The target is a RICIN domain-containing protein from Nocardiopsis, possibly just one domain of it. Its binding site consists mostly of loops, with a few strand residues, and the binder is a 112-residue nanobody.

Target sequence: MPPLIPDGVYLISCAGADLSIDLSGGGTRPATPLIGRGPHRGDNQKWEVRNVDGVNGVNEFRLRSVLGAVYVGIGFGRRQPLEAAVQPLPMPWSIEPAGPDLFRIRNPFADQSLSLAGDTEGSRLNLPPWEDGALQKWVFEPA

Starting nanobody: EVQLVESGGGLVQAGGSLRLSCVASGIDVETSFLAWYRQPPGNERDWVATILGSYKDVADSVKGRFTVSRDNAKNTLYLQMNSLEPEDTATYYCWDLSNYIWGQGTLVTVSS

The predicted pose of the binder on its target:
Amino acid sequence: MPPLIPDGVYLISCAGADLSIDLSGGGTRPATPLIGRGPHRGDNQKWEVRNVDGVNGVNEFRLRSVLGAVYVGIGFGRRQPLEAAVQPLPMPWSIEPAGPDLFRIRNPFADQSLSLAGDTEGSRLNLPPWEDGALQKWVFEPA
Amino acid sequence: EVQLVESGGGLVQAGGSLRLSCVASGIDVETSFLAWYRQPPGNERDWVATILGSYKDVADSVKGRFTVSRDNAKNTLYLQMNSLEPEDTATYYCWDLSNYIWGQGTLVTVSS
Repeated sequence: MPPLIPDGVYLISCAGADLSIDLSGGGTRPATPLIGRGPHRGDNQKWEVRNVDGVNGVNEFRLRSVLGAVYVGIGFGRRQPLEAAVQPLPMPWSIEPAGPDLFRIRNPFADQSLSLAGDTEGSRLNLPPWEDGALQKWVFEPA
Repeated sequence: EVQLVESGGGLVQAGGSLRLSCVASGIDVETSFLAWYRQPPGNERDWVATILGSYKDVADSVKGRFTVSRDNAKNTLYLQMNSLEPEDTATYYCWDLSNYIWGQGTLVTVSS
């Protein structure tokens, strides 16, 4: 079966706010936070989305920054909900339909869905449980 | 209750080898998303190796020198470290990325 998201470079934008997943300050150091920022289509908002293990892994993807060899992952803090951050580990994420042209981005091994912590510029991304919320739903726009 | 216990660290001369072990309970290493991280003195934790099913990968800085593996019967994750260099000095942690649990670490010191 073909993957739900073709391999490519995308702007990944929140359904519930006019904010895109942004690598804060363009830094590629491990655990650099991910934030929501108004779409400007700069390289720090561009993510290479690649299916894991070919065709049979249709719902699992790595999300690599175009700025370097870092991937959407989990930060080092222990406070729940965990914060999202870039990491050199190429973490797989489940990308699942969450409405018309909307997607959930989930840790495949836990009830942790990539979400904005708030709807304002600079809000952090974190990994709360799935609540079908608009701040947990994403649009993948080819960049 | 998930627990991970690292062992096998110690003092080793540059060029030497060590094998680290991570004994797991409360999870099944065969089906878990597991990783080795290390924390050099005075620095943040850094990814070393990962294993998930048949997928294995190691960081560029240790490629060709470190190998990750597991023994499903012993529910144990391993890190084989060869050709050790002083910059490999760190506390090494086994992490279960699914449950976000890690052990207390095992110290590796590589002397010149």

All structures and binding outcomes here are computed, not measured. Numbering runs sequentially along each chain, without an antibody scheme. Each round makes substitutions in the template, the best nanobody so far.

## Round 1

Problem: Is the F33I variant predicted to bind less well than the template?

Solution: Yes, less well. The nanobody's Phe33, in CDR1, rests against the target's Leu89, Met91, Pro92 and Phe109. With isoleucine, no reliable complex emerges. Its short, β-branched side chain may fit this hydrophobic patch poorly.

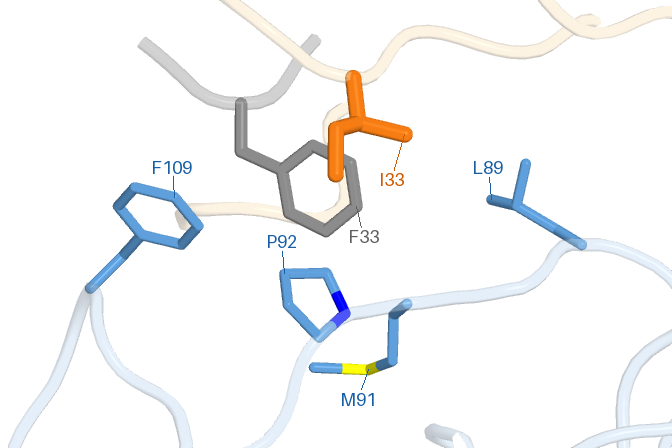
F33I is shown near the target's Leu89, Met91, Pro92 and Phe109, with the old side chain gray, the new one orange and target residues blue. Dashes in these pictures mark polar contacts in a single prediction; the discussion ignores those that don't recur across predictions.

## Round 2

Problem: Would F33L+D57N+Y100F improve predicted binding?

Solution: No, it is a setback, and placement becomes uncertain. The nanobody's Tyr100, in CDR3, lies along the target's Ile74, Phe76, Gly77, Arg78 and Leu82, hydrogen-bonding to the backbone from Gly75 to Gly77. Phenylalanine lacks its hydroxyl. Position 33 also loses its ring, and Asp57 in CDR2, grazing target Pro90, loses its charge. No single substitution can be blamed.

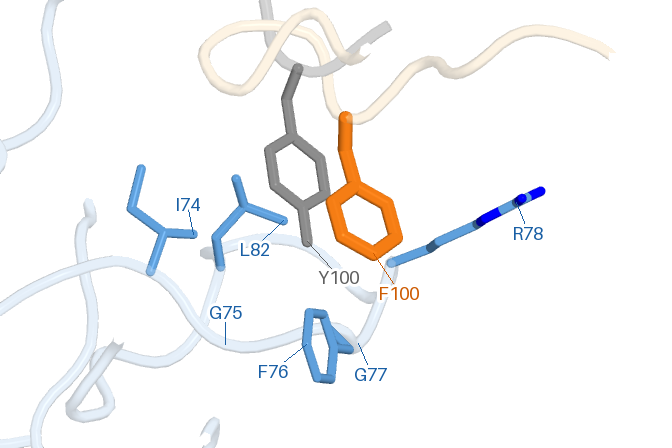
Y100F is shown beside target residues Ile74 to Arg78 and Leu82.

## Round 3

Problem: What is T50G+Y55A+Y100I likely to do to binding?

Solution: Likely diminish it. In CDR2, Thr50 brushes the target's Leu89, while Tyr55 leans on and hydrogen-bonds to target Arg62. Both are cut back as Tyr100 loses its ring and hydroxyl. The variant has no dependable pose, perhaps because so much is removed together.

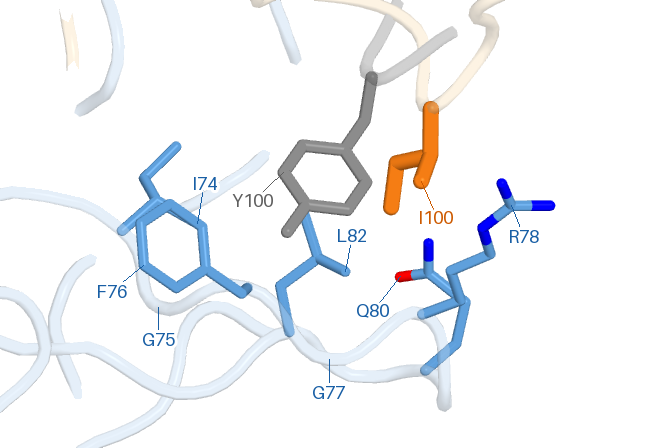
Y100I, with the variant laid onto the template's pose, is shown near the target's Phe76, Arg78 and Leu82.

## Round 4

Problem: Does S98R reduce the nanobody's predicted hold on the target?

Solution: Yes, the hold is reduced. Ser98, in CDR3, sits against the target's Phe109, and with arginine the docking is uncertain. A long, charged side chain may be hard to accommodate here.

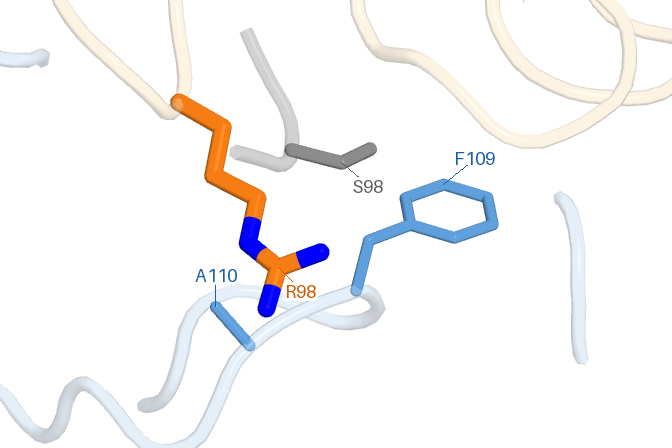
S98R is shown near the target's Phe109 and Ala110.

## Round 5

Problem: Is predicted binding gained or reduced with F33L+S98W+Y100M?

Solution: Reduced, with no trustworthy pose. The nanobody gives up aromatic rings beside the target's Met91 and Phe76, while bulky tryptophan replaces the serine beside target Phe109. Crowding at position 98 is plausible, but the effects cannot be separated.

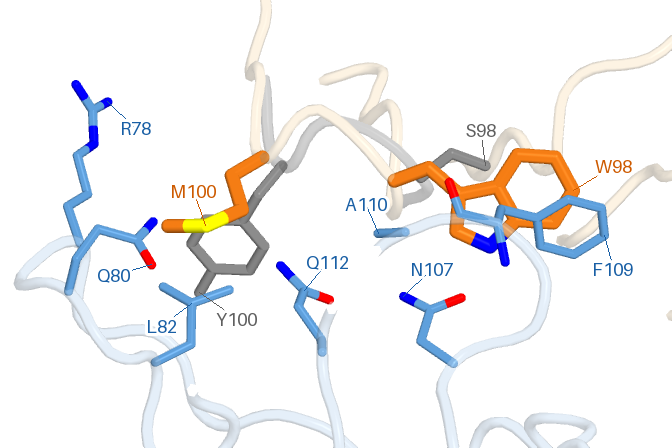
Y100M and S98W, with the variant laid onto the template's pose, are shown near the target's Arg78, Leu82, Asn107 and Phe109.

## Round 6

Problem: Should the G53R variant be expected to bind worse than the template?

Solution: No, it should bind far better, and it becomes the template. Gly53, in CDR2, has no steady contact, whereas arginine reaches the target's Val55 and Phe109. The nanobody's Ser54 gains a backbone hydrogen bond with target Gly54, and its Tyr55 meets target Val52.

This extension of the CDR2 interface probably outweighs the losses. Tyr55 drops its hydrogen bond to target Arg62, Phe33 leaves target Phe109, and Tyr100 leaves target Ile74.

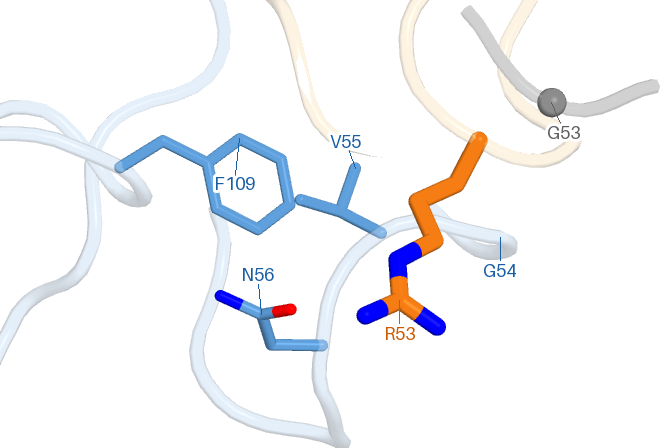
G53R is shown near the target's Gly54, Val55, Asn56 and Phe109.

## Round 7

Problem: On the new template, is the S98R variant predicted to bind less well?

Solution: Yes, less well. Ser98 now hydrogen-bonds to the target's Asn107 and, through a backbone bond, to Gln112. Arginine trades these for contact with target Phe109. The nanobody's Tyr37 and Trp95 also leave target Phe76, and Tyr100 leaves target Gly77, suggesting that the extra bulk unsettles neighboring packing.

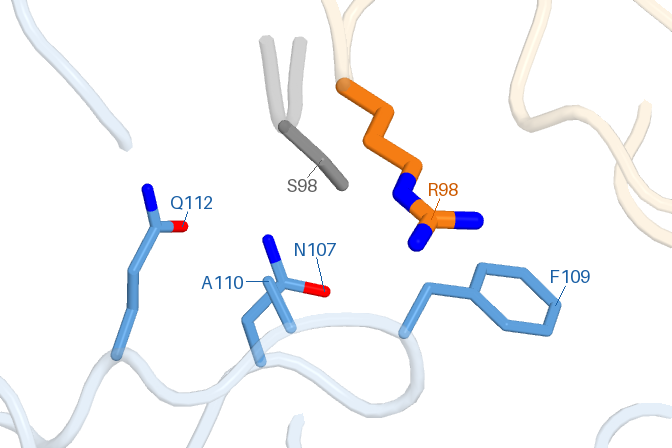
S98R is shown among the target's Asn107, Phe109, Ala110 and Gln112.

## Round 8

Problem: Would swapping the template for the D28T+F33M+D57E variant improve predicted binding?

Solution: Yes, it is an improvement, and all three substitutions are carried forward. Flexible Met33 keeps the target's Met91 and Pro92 but releases Leu89. Glu57, like the aspartate before it, forms a salt bridge with target Arg62 and touches Pro90. Position 28, in CDR1, makes no steady contact either way, while nearby Thr31 gains target Phe109. Credit cannot be assigned to any one change.

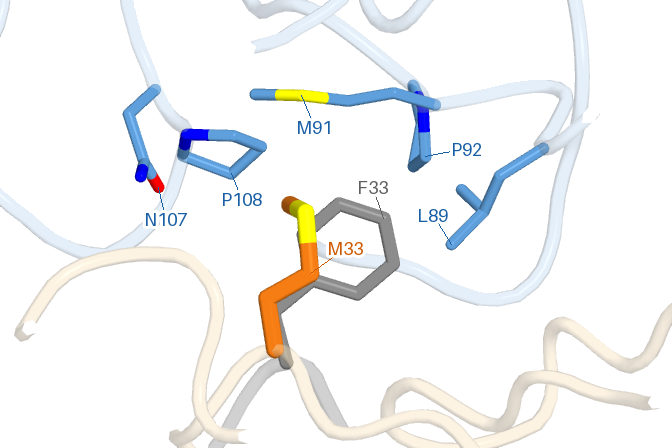
F33M is shown near the target's Leu89, Met91 and Pro92.

## Round 9

Problem: What is T31V+R53Q+S98D likely to do to binding?

Solution: Likely diminish it greatly, and no convincing complex forms. Valine removes the hydroxyl of Thr31, beside the target's Phe109. Glutamine shortens and neutralizes Arg53, which touches target Val55 and Phe109 and hydrogen-bonds to Asn56. Aspartate puts a charge where Ser98 bonds to target Asn107 and Gln112. Any of these could contribute.

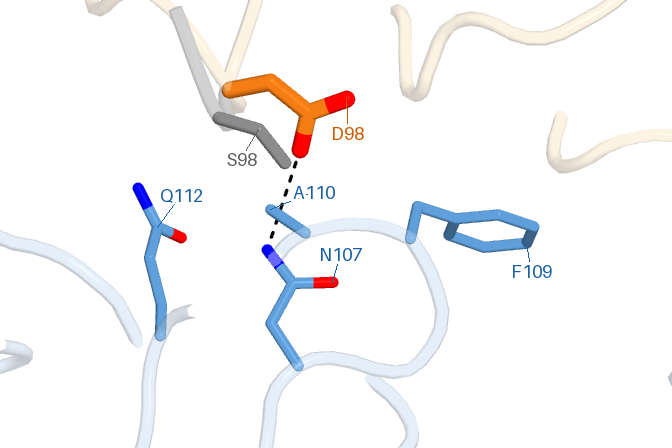
S98D is shown among the target's Asn107, Phe109, Ala110 and Gln112.

## Round 10

Problem: Does S32Y weaken the predicted hold?

Solution: Yes, severely. Neither serine nor tyrosine at this CDR1 position makes steady contact with the target. Yet the nanobody's Thr31 loses target Phe109, and its Ser98 loses the hydrogen bond to target Asn107. The damage appears indirect, perhaps because the large ring displaces the binding loops.

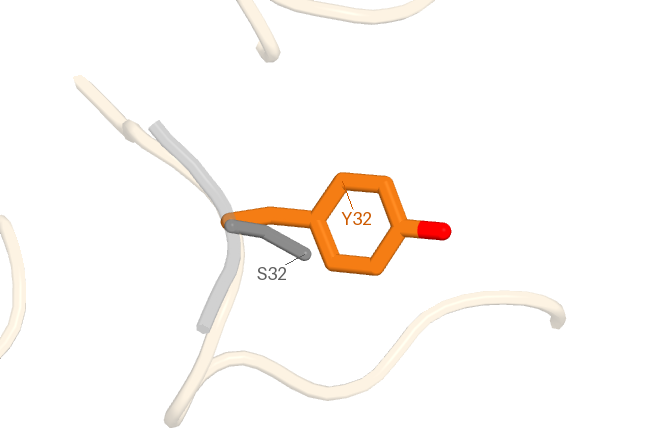
S32Y is shown with no target residue close enough to be drawn.

## Round 11

Problem: Is predicted binding gained or reduced with Y100G?

Solution: Gained, and this variant becomes the template. Tyr100 lies against the target's Phe76, Gly77 and Arg78 and hydrogen-bonds to the Phe76 backbone, whereas glycine only skims Gly77, Arg78 and Leu82.

The nanobody's framework Tyr37 now touches and hydrogen-bonds to target Gln87. Met33 shifts from target Pro92 to Phe109, while Thr31 leaves target Phe109 and Leu52 leaves target Val55. Removing the side chain may let the nanobody settle differently, something the larger replacements tried earlier may not allow.

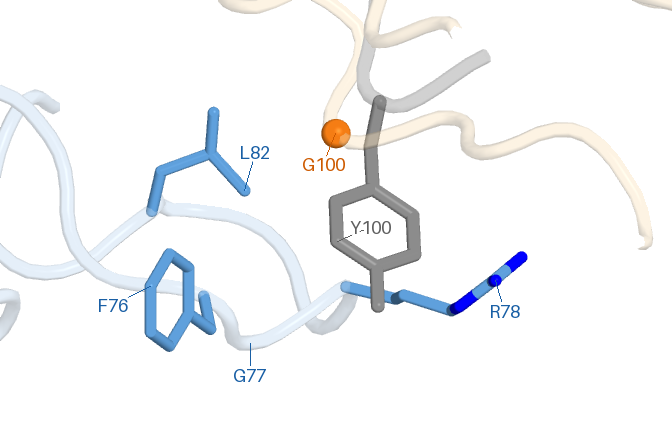
Y100G is shown near the target's Phe76, Gly77, Arg78 and Leu82.

## Round 12

Problem: Should the N99V variant be expected to bind worse than the template?

Solution: Yes, worse. Both residues at this CDR3 position merely brush the target's Gln80 and Leu82, so local contacts do not explain it. Elsewhere, Tyr37 loses its packing against target Gln87, and Arg53 exchanges a salt bridge with target Glu60 for a hydrogen bond to Asn56. Branched valine may alter the loop's shape.

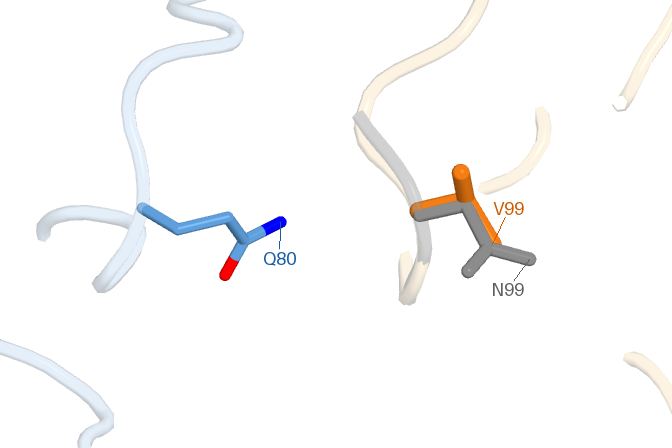
N99V is shown near the target's Gln80.

## Round 13

Problem: Is the E57G variant predicted to bind less well than the template?

Solution: No, about as well, and the template stays. Glycine gives up Glu57's salt bridge with the target's Arg62 and its contact with Pro90. These seem to add little, perhaps because water competes for the charged groups.

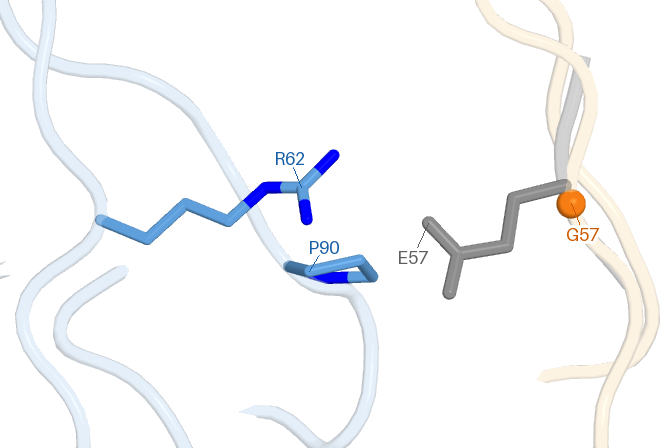
E57G is shown near the target's Arg62 and Pro90.

## Round 14

Problem: Would M33L+Y55F+N99D improve predicted binding?

Solution: No, it is a lateral change and is not kept. Leu33 touches the target's Met91 and Phe109 just as methionine does. Phe55 lacks the hydroxyl with which Tyr55, in this template, bonds to target Arg62, and it only grazes target Val52. Asp99, like asparagine, brushes target Gln80 and Leu82. The substitutions appear tolerated, though opposing effects could cancel.

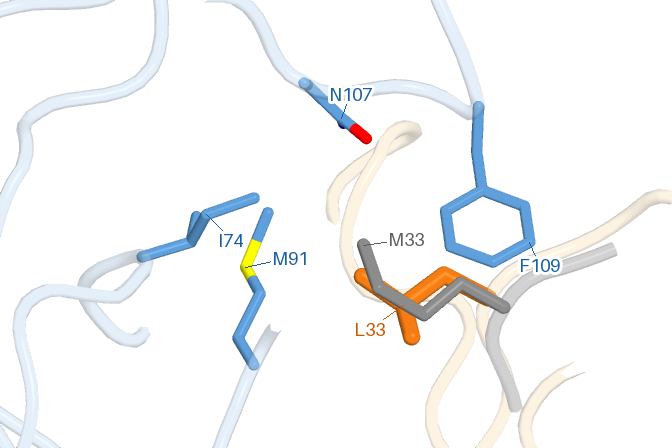
M33L is shown near the target's Ile74, Met91, Asn107 and Phe109.

## Round 15

Problem: What is S98G likely to do to binding?

Solution: Likely diminish it, so Ser98 stays. Glycine keeps the backbone hydrogen bond with the target's Gln112 but loses the bond to Asn107. Serine's hydroxyl therefore seems to matter, along with its small size.

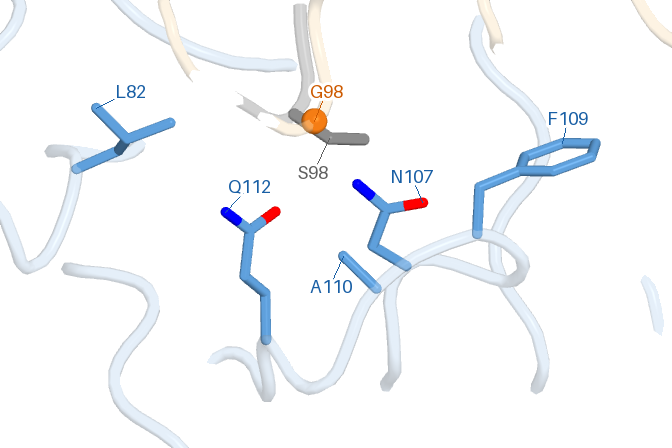
S98G is shown near the target's Asn107, Phe109 and Gln112.

## The best design and what the target favors

The best design comes from round 11 and carries D28T+F33M+G53R+D57E+Y100G. It is predicted to bind far better than the starting nanobody, with a confidently modeled interface.

Final nanobody: EVQLVESGGGLVQAGGSLRLSCVASGITVETSMLAWYRQPPGNERDWVATILRSYKEVADSVKGRFTVSRDNAKNTLYLQMNSLEPEDTATYYCWDLSNGIWGQGTLVTVSS

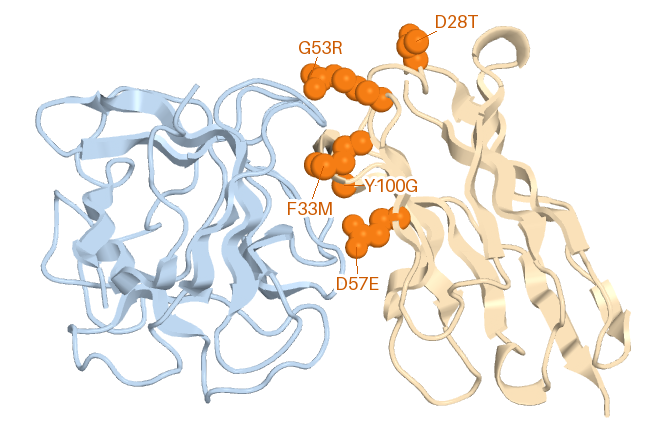
The whole final complex is shown with the target pale blue, the nanobody pale orange and the side chains that differ from the start as orange spheres.

The predictions favor hydrophobic coverage of two target surfaces. The nanobody's Tyr37, Arg45, Trp95 and Trp102 gather around target Phe76. Its Met33, Trp47, Thr50, Leu52 and Leu97 cover the target's Pro88 to Pro92 stretch and Phe109. Polar contacts include Tyr37 with target Gln87 and Glu44 with target Arg29. Most of these positions are never varied, so their importance is inferred from contacts.

The clearest preferences in the nanobody are long, positive arginine at 53, reaching target Phe109 and Glu60; small, hydrogen-bonding serine at 98, facing target Asn107; and glycine at 100. Position 33 suits a flexible hydrophobic residue, methionine or, in the final setting, apparently leucine. The contacts from positions 55 and 57 to target Arg62 look less important, although their joint removal from this design is untested.

The predictions argue against β-branched side chains at 33 and 99, against enlarging or removing the side chain at 98, and against a bulky ring at 32, even though that position makes no steady contact with the target.